# Tuning a minibinder against a mycobacterial polyketide cyclase family protein

The target, a polyketide cyclase / dehydrase and lipid transport protein from Mycobacteriaceae, or possibly one domain of it: MARGRLEHTADIAAPPEAVAAFLADLVNYEALHPMLVNVRRVPGGTDGATRYLAPHRMRRCGMPIRFTCRVELRTDGPGDIVSHTRQRPGIEMWSTVTVRPHGAGSRLREHVDITAPRLLMNTVLRDGGASHAAMWENLRRHFED

The starting minibinder, 63 residues long: RNYFKIIPKDKKLSPSAQEIIRALREAAEEEDDDDDEYDLVIDITGADEDAVELFLRNLLFFF

A model of the two together, with the target as the first chain:
């Protein structure tokens, strides 16, 4: 298993409490990620976290691909969203998102620690990084449009 | 439990592509988990074999 890290920052013209509340429920992420379908809460969350199944459907090179992540998500005080994501094969991510006042709006910072098979790590960093950057841009648009 | 699938199973692929598939299956099988919907499925039924090879060699799937 290899280790990796991603970081993102986004500025959003919305109150921090509204942004954080939106991100505290993984069902709301369907609005941000076009491949994410039928996110649902399931039993078994630990340490105050809610557990979700997050199915994805996409096409690459003309091939239908589907996969489902298991996500445990909790809030860790005002404006902190902490999650643990498992995606087969062997990918795990530990995310902290902080949402803080910044000017008249909010600044979001994401830090993700990753373990993945060595064969996949570079692709996870490249494509996961791009996917999360797009998700945060869609969050900004969600609140500003 | 079969948590990682490439469909159809018997499509001919290069030895290097088969090794990538084997490594991915091994990683998926080491996870001891009872979530039946926690899976990865890649459907290659209608895909050109060269496109499948390119995809697997570049690992162009994620999140």
């Amino acid at each position: 298993m290899a280790r990796g890290r991603l970081e993102h920052t986004a500025d959003i013209a919305a109150p921090p409490e509204a942004v954080a509340a939106f991100l505290a429920d993984l069902v709301n992420y369907e609005a941000l990620h076009p491949m994410l379908v039928n996110v649902r809460r399931v039993p078994g969350g630990t340490d105050g976290a809610t557990r979700y199944l997050a199915p994805h459907r996409m096409r690459r090179c003309g091939m239908p691909i589907r996969f489902t992540c298991r996500v445990e998500l909790r809030t860790d005080g005002p404006g902190d969203i902490v999650s643990h994501t498992r995606q087969r094969p062997g990918i795990e991510m530990w995310s902290t998102v902080t949402v803080r006042p910044h000017g008249a709006g909010s600044r979001l910072r994401e830090h993700v620690d990753i373990t993945a098979p060595r064969l996949l790590m570079n692709t996870v960093l490249r494509d996961g990084g791009a996917s999360h950057a797009a998700m945060w841009e869609n969050l900004r648009r969600h609140f500003e449009d | 439990r079969n948590y990682f699938k490439i469909i159809p199973k018997d499509k001919k692929l290069s030895p290097s592509a088969q090794e990538i598939i084997r490594a991915l299956r091994e990683a998926a099988e080491e996870e001891d988990d009872d979530d039946d919907e926690y899976d990865l499925v890649i459907d290659i039924t209608g895909a050109d074999e060269d496109a499948v090879e390119l995809f697997l060699r570049n690992l162009l799937f994620f999140f």

The target site mixes greasy and charged surfaces. Its strands carry Met63, Ile65 and Phe67 along with Arg60, Arg66, Arg70 and Arg86. A loop contributes Arg88 and Pro89, and a helical stretch adds Leu119, Leu120 and Thr123.

Every structure and binding outcome here comes from computation, with nothing measured at the bench. Each variant changes the binder and is compared with the working design, the best one so far.

## A28Y + D33W + I42L

This variant is predicted to weaken binding. It puts large aromatics in the binder's first helix (position 28) and acidic loop (33), and reshapes a side chain in its second strand (42). Neither it nor the starting design can be placed reliably on the target, so contacts cannot explain the result.

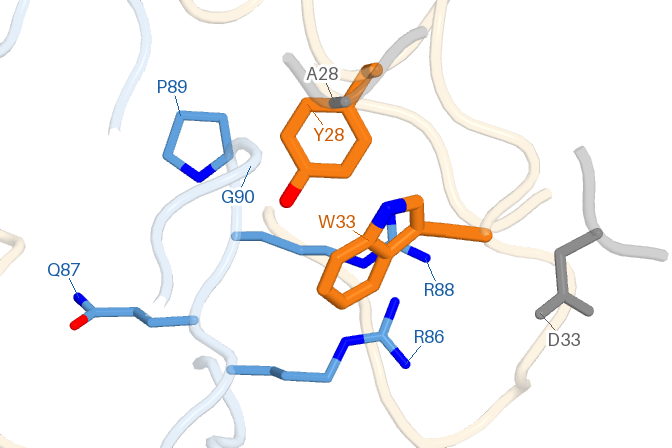
D33W and A28Y near target Arg86, Arg88 and Pro89, with the old binder laid onto the new pose; old side chains are gray, new ones orange and target residues blue. The close-ups each come from a single predicted structure, whose polar contacts are dashed; the text follows the consensus of the predictions, so the two can differ.

## L24Y + L40V + L54Y

Computed binding goes up, and this becomes the working design. The binder now has a defined placement. Its Tyr54, in the second helix, rests against target Cys61, while its Val40, in the second strand, grazes target Arg66 and Phe67. Binder Tyr24, in the first helix, finds no consistent partner. No single change can take the credit.

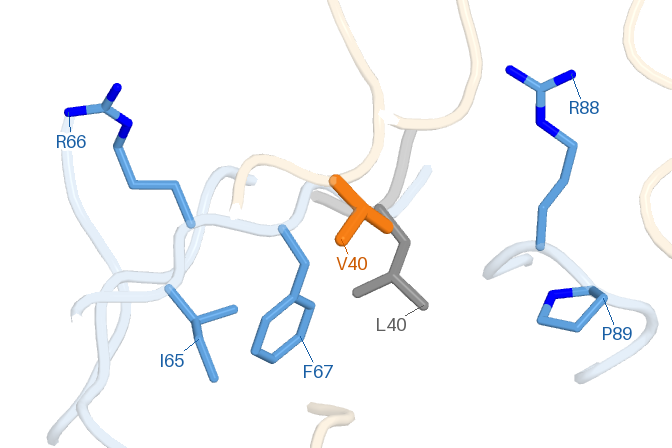
L40V beside target Ile65, Arg66, Phe67, Arg88 and Pro89.

## A27W + V41Y + F63D

Predicted binding falls sharply, and the placement becomes uncertain. Previously, binder Ala27 in the first helix brushed target Pro89, and binder Val41 paired its strand backbone with target Arg66. The binder's terminal Phe63 lay among target Phe67, Cys69 and Met93. A charged aspartate probably suits that oily patch poorly, though either new aromatic could also crowd the interface.

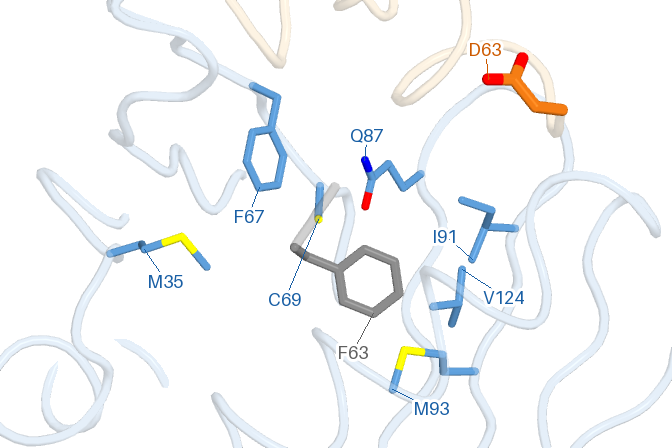
F63D laid onto the earlier pose, among target Phe67, Cys69, Gln87 and Met93.

## R1Q + L59F

The pair is predicted to be harmful. At the binder's N-terminus, Arg1 sat near the like charge of target Arg70, but also leaned on target Leu53 and hydrogen-bonded to Thr68 and Arg88. Glutamine removes the repulsion and keeps only glancing contacts. In the binder's tail, Phe59 loses the contact leucine made with target Leu120. These losses may outweigh the electrostatic relief.

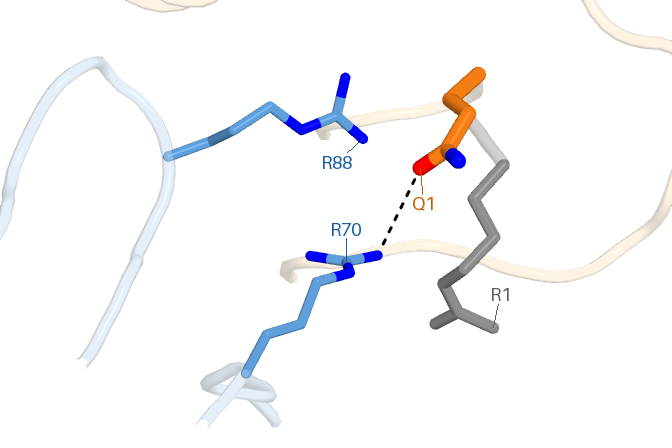
R1Q near target Arg70 and Arg88, with the old binder laid onto the new pose.

## Y3P

This single change lowers computed binding. Tyr3, in the binder's opening loop, lay against target Arg88, and with proline there the binder has no dependable placement. Proline removes the aromatic ring and restricts the backbone, either of which could matter in this version of the design.

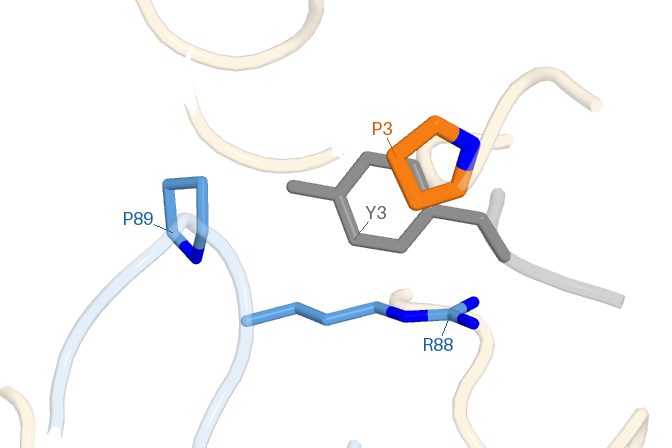
Y3P beside target Arg88 and Pro89.

## Y3H + V40L + F55A

Modelled binding goes down, and the binder shifts. Its His3 still meets target Arg88, and its Leu40 reaches from the strand to target Phe67, Arg88 and Pro89. In the second helix, binder Phe55 covered target Arg60, Cys61, Met63 and Ile65, whereas alanine retains only Arg60 and Met63. That thinner hydrophobic cover is one plausible cost.

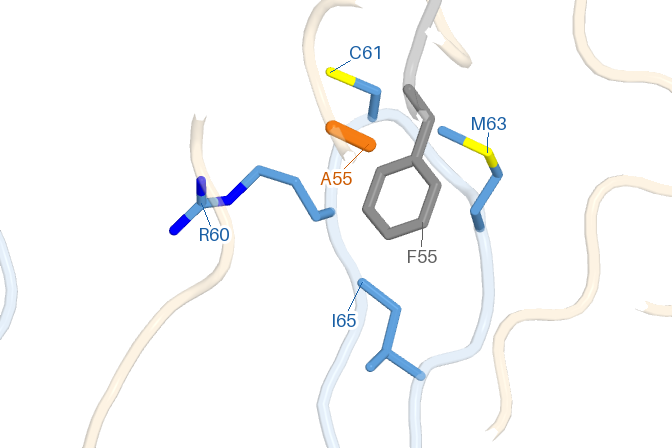
F55A facing target Arg60, Cys61, Met63 and Ile65.

## Y38H + A47V + F62T

These loop changes are predicted to weaken binding greatly, and they leave no trustworthy pose. Binder Tyr38 had skimmed target Thr68, binder Ala47 had nestled against target Met63, and binder Phe62 had lain across target Thr123, Val124 and Asp127. Threonine may be too small and polar to replace that ring, while valine may crowd the methionine.

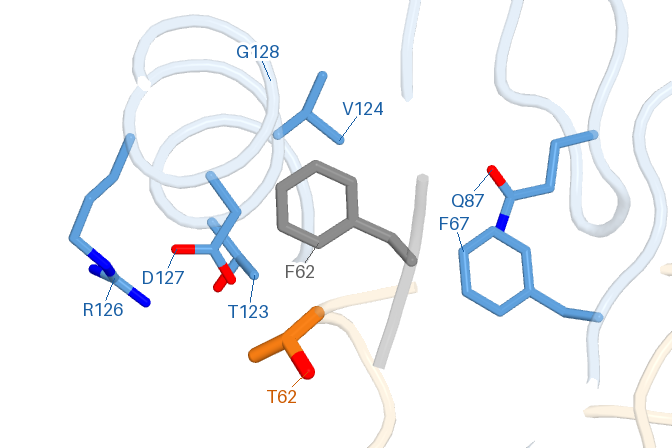
F62T laid onto the earlier pose, near target Thr123, Val124 and Asp127.

## R1Q + F62T + F63W

Computed binding declines. Binder Gln1 hydrogen-bonds to target Arg70 but gives up the arginine's other contacts. In the tail, binder Thr62 makes only faint contacts where phenylalanine fitted against the target helix. Binder Trp63 keeps target Met93 but leaves Phe67 and Cys69 for residues including Val112 and His132. Those new partners apparently do not compensate for the combined losses.

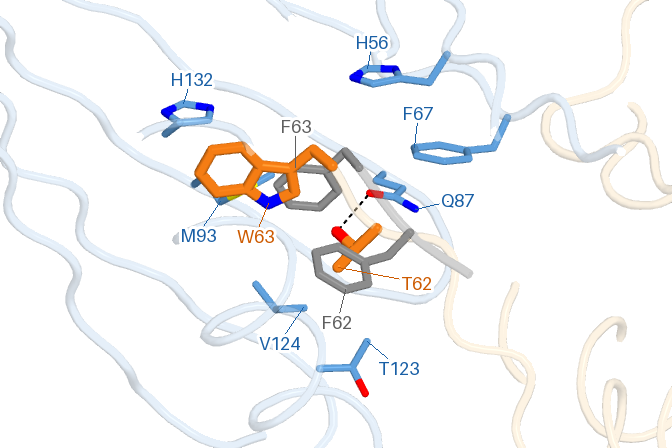
F63W and F62T with target Phe67, Met93, Thr123, Val124 and His132.

## F55L + L60F

This pair is predicted to strengthen binding, and both changes are kept. In the second helix, binder Leu55 lets go of target Cys61 but holds Arg60, Met63 and Ile65, the last of which alanine missed. Binder position 60, in the tail, trades a backbone hydrogen bond to target Arg60 for ring contacts with target Pro89 and Leu120. Both side chains suit nonpolar surfaces, and either could account for the gain.

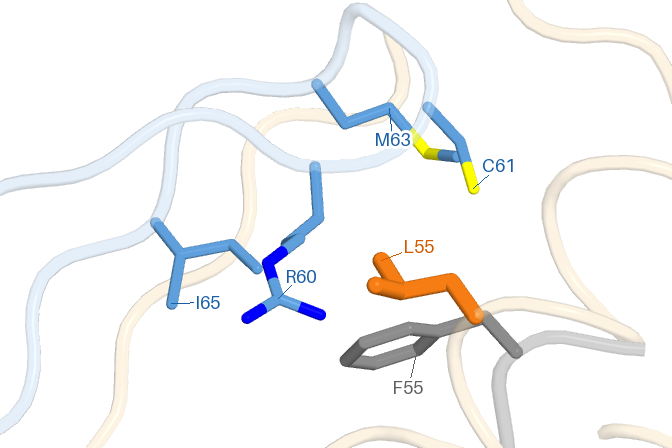
F55L alongside target Arg60, Cys61, Met63 and Ile65.

## D39Y

Predicted binding drops steeply. Asp39, at the end of the binder's acidic loop, formed salt bridges with target Arg70 and Arg88 and a backbone hydrogen bond with target Thr68. Tyrosine merely brushes the target strand from Arg66 to Thr68, and the binder moves. Since the change stands alone, it suggests that a small acid fits this arginine-rich spot much better than a neutral ring.

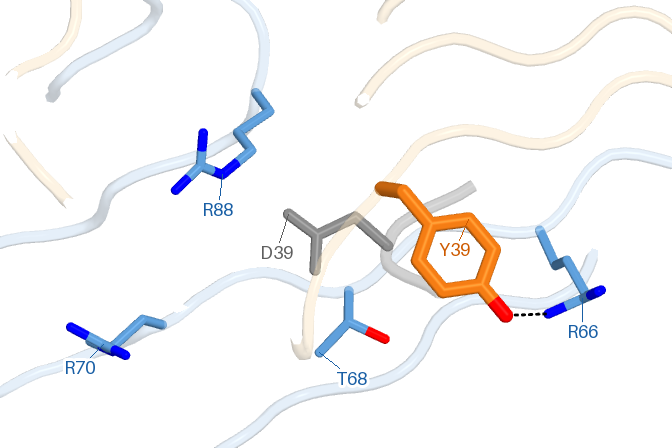
D39Y among target Arg66, Thr68, Arg70 and Arg88.

## D39N + V52I

This variant is predicted to be very harmful. Binder Asn39 hydrogen-bonds to target Arg88 but loses the salt bridges and its backbone pairing with target Thr68. In the second helix, binder Ile52 only grazes target Met63, as valine did. Asparagine has nearly the shape of aspartate, so the missing charge is the likeliest cause, although V52I cannot be excluded.

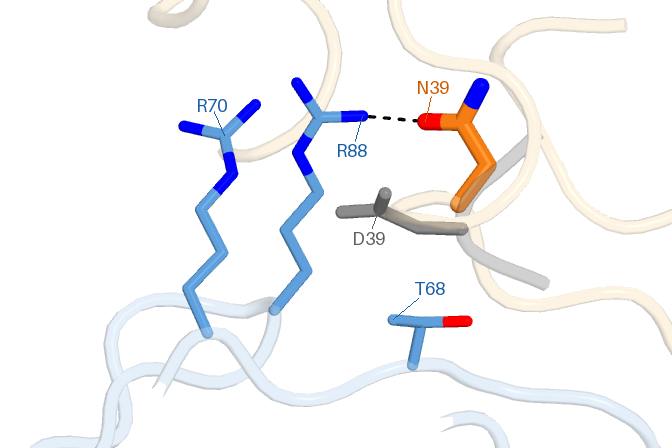
D39N with target Thr68, Arg70 and Arg88.

## Y3P + I20L + D36P

Computed binding rises, and all three changes join the working design. Binder Pro3 meets target Arg88 as tyrosine did, and binder Leu20, in the first helix, gains a light touch on target Leu119. Position 36 in the acidic loop has no lasting contact before or after.

The binder also shifts, bringing its Tyr24 onto target Pro89 and Leu120 and its Ala28 into a backbone hydrogen bond with target Arg88. The prolines may favor this arrangement by stiffening their loops. Y3P alone was predicted to hurt an earlier design, so either its effect depends on context or its companions outweigh it.

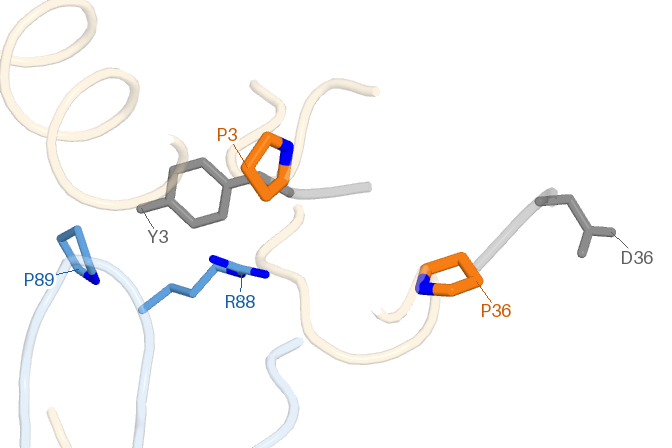
Y3P and D36P, shown with target Arg88 and Pro89.

## E31W + D35W + R57H

A large loss of predicted binding follows. In the acidic loop, binder Glu31 and Asp35 formed salt bridges with target Arg88 and Arg70, respectively. The tryptophans spread over those arginines and their neighbors but offer no opposite charge, which probably matters more here than added surface. In the second helix, binder His57 loses a marginal contact with target Thr123.

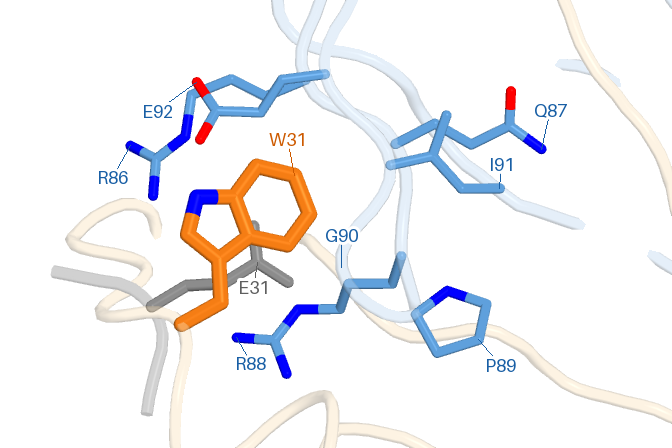
E31W against the target stretch from Arg86 to Glu92.

## D33R + L59V + F60Y

Modelled binding is far weaker. Binder Asp33 paired with target Arg70 and Arg86, so arginine puts a positive charge where the loop had met positive partners. In the tail, binder Leu59 sat against target Leu120, and binder Phe60 had moved onto target Met35, Met58, Arg60 and Asp127. Their replacements make only slight contact. Charge reversal and looser packing may both contribute.

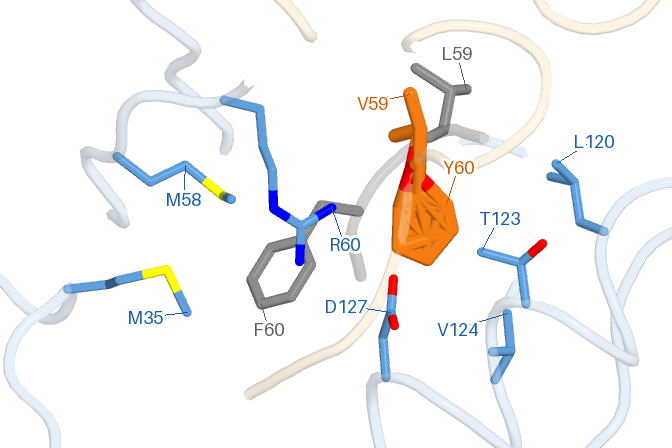
F60Y and L59V near target Met35, Met58, Arg60, Leu120 and Asp127.

## Y38F + I42L + F61W

Together these are predicted to weaken binding severely. In the acidic loop, binder Phe38 lacks the backbone hydrogen bond tyrosine made with target Arg88. On the strand, binder Leu42 keeps target Ile65. In the tail, binder Trp61 gains target Met93 but leaves Pro89 and Leu120. Salt bridges from binder Asp33 to target Arg86 and binder Asp35 to target Arg70 also disappear, suggesting that conservative swaps can disturb the wider fit.

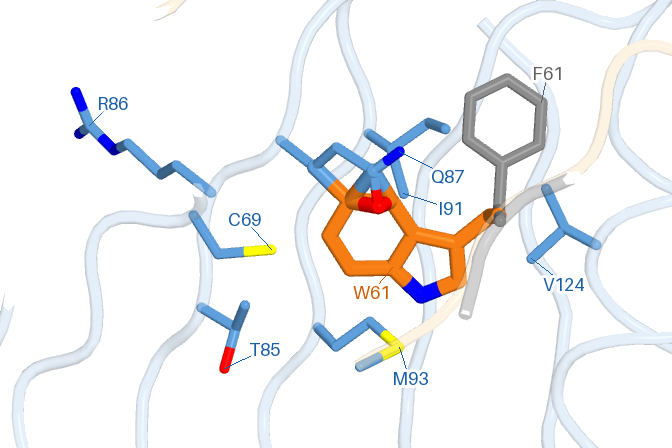
F61W beside target Gln87, Ile91, Met93 and Val124.

## Y24H + D39N + A51E

Computed binding goes down. In the first helix, binder His24 contacts target Leu119 and Leu120 but loses Pro89. Binder Asn39 exchanges backbone pairing with target Thr68 for a hydrogen bond to Arg88, and binder position 51, in the second helix, still just skims target Met63. Binder Asp39 has no salt bridge to lose in this working design, which may be why the decline is milder than with D39N + V52I.

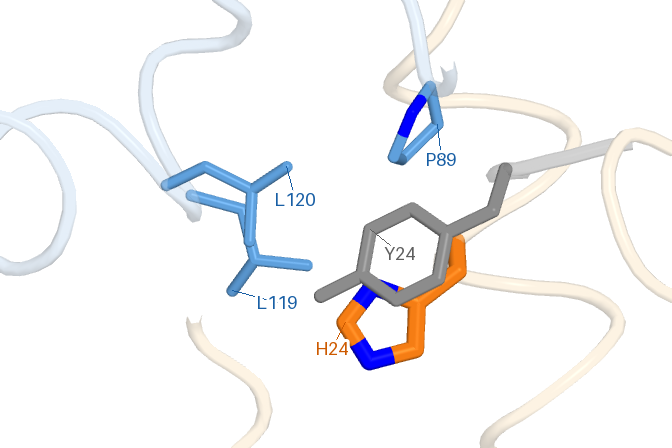
Y24H facing target Pro89, Leu119 and Leu120.

## E31D

Shortening this loop acid is predicted to be helpful, and the change is carried forward. Binder Glu31 formed a salt bridge with target Arg88 and a hydrogen bond to the backbone of Gly90. Aspartate pairs with target Arg86 instead and makes a backbone hydrogen bond with Arg88. Meanwhile, binder Asp39 regains its salt bridge to target Arg88 and releases Thr68. The shorter side chain seems to distribute the loop's charges better among the arginines.

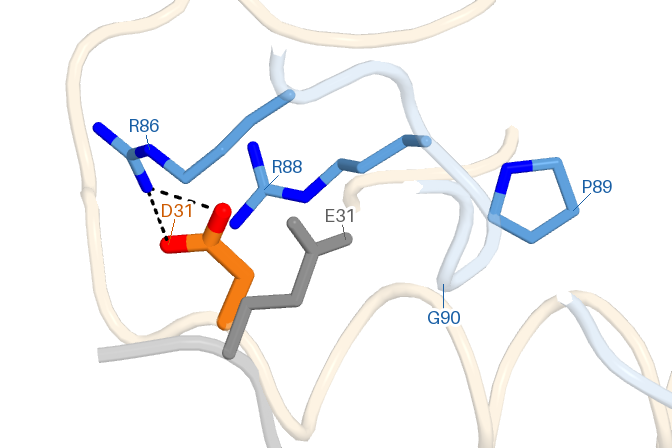
E31D with target Arg86, Arg88, Pro89 and Gly90.

## L20F + D39T + L55F

Predicted binding plunges, and the binder can no longer be placed with confidence. Its Leu20 had settled against target Leu119, its Asp39 paired with target Arg88, and its Leu55 covered target Arg60, Met63 and Ile65. Losing the loop acid fits the other setbacks at position 39, though the bulkier rings on both helices could also interfere.

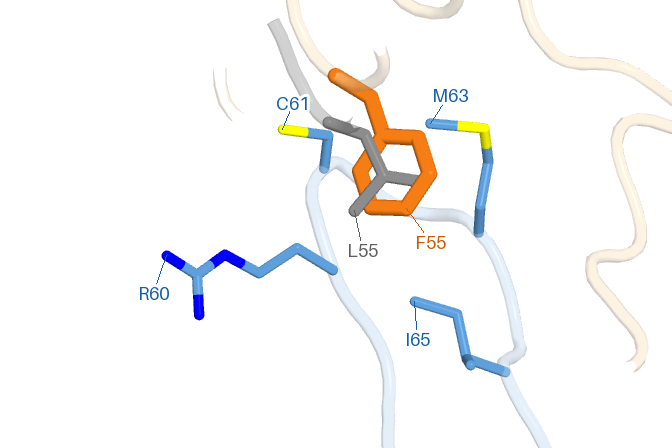
L55F near target Arg60, Cys61, Met63 and Ile65.

## The final design

The best design overall is the one reached with E31D: RNPFKIIPKDKKLSPSAQELIRAYREAAEEDDDDDPEYDVVIDITGADEDAVEYLLRNLFFFF

It carries Y3P + I20L + L24Y + E31D + D36P + L40V + L54Y + F55L + L60F. Its computed binding is far better than that of the start, and its interface is confidently predicted.

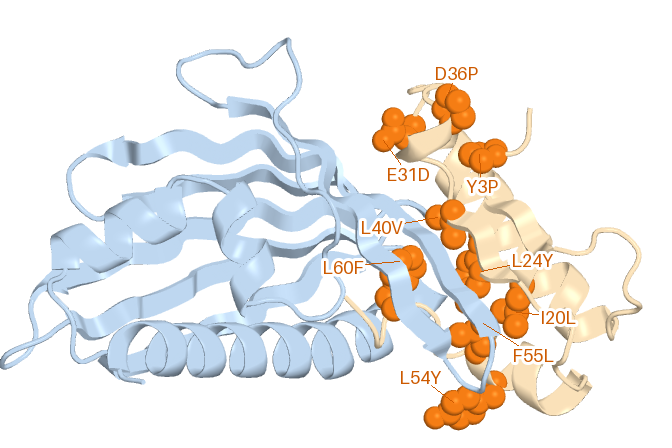
The final complex, with the target pale blue, the binder pale orange and side chains that differ from the start as orange spheres.

## What this target wants from a binder

The predictions favor an acidic loop facing the target's arginines. Binder Asp31, Asp33, Asp35, Glu37 and Asp39 form salt bridges across target Arg40, Arg70, Arg86 and Arg88. Single changes give the clearest evidence, favoring aspartate over glutamate at binder position 31 and over tyrosine at 39.

Beside that loop, the modelled interface relies on backbone pairing, from binder Val41 and Asp43 to target Arg66 and Pro64. Hydrophobic side chains surround it: binder Ile42, Ile44, Ala47, Tyr54 and Leu55 cover the target patch formed by Cys61, Met63 and Ile65. On the first helix, binder Leu20, Tyr24 and the small Ala27 and Ala28 fit the surface made by target Pro89, Leu119 and Leu120.

The predictions also favor a leucine and phenylalanine tail, although its partners vary between designs. In the final one, binder Phe62 meets target Met35, Met58 and Phe67, and binder Phe63 meets target Met93.

They argue against neutralizing or reversing the acids that form salt bridges, putting small polar residues at binder positions 62 and 63, cutting position 55 down to alanine, and adding tryptophan bulk in the loop or tail. Most of these cautions come from combined changes, so they are less certain for any one position.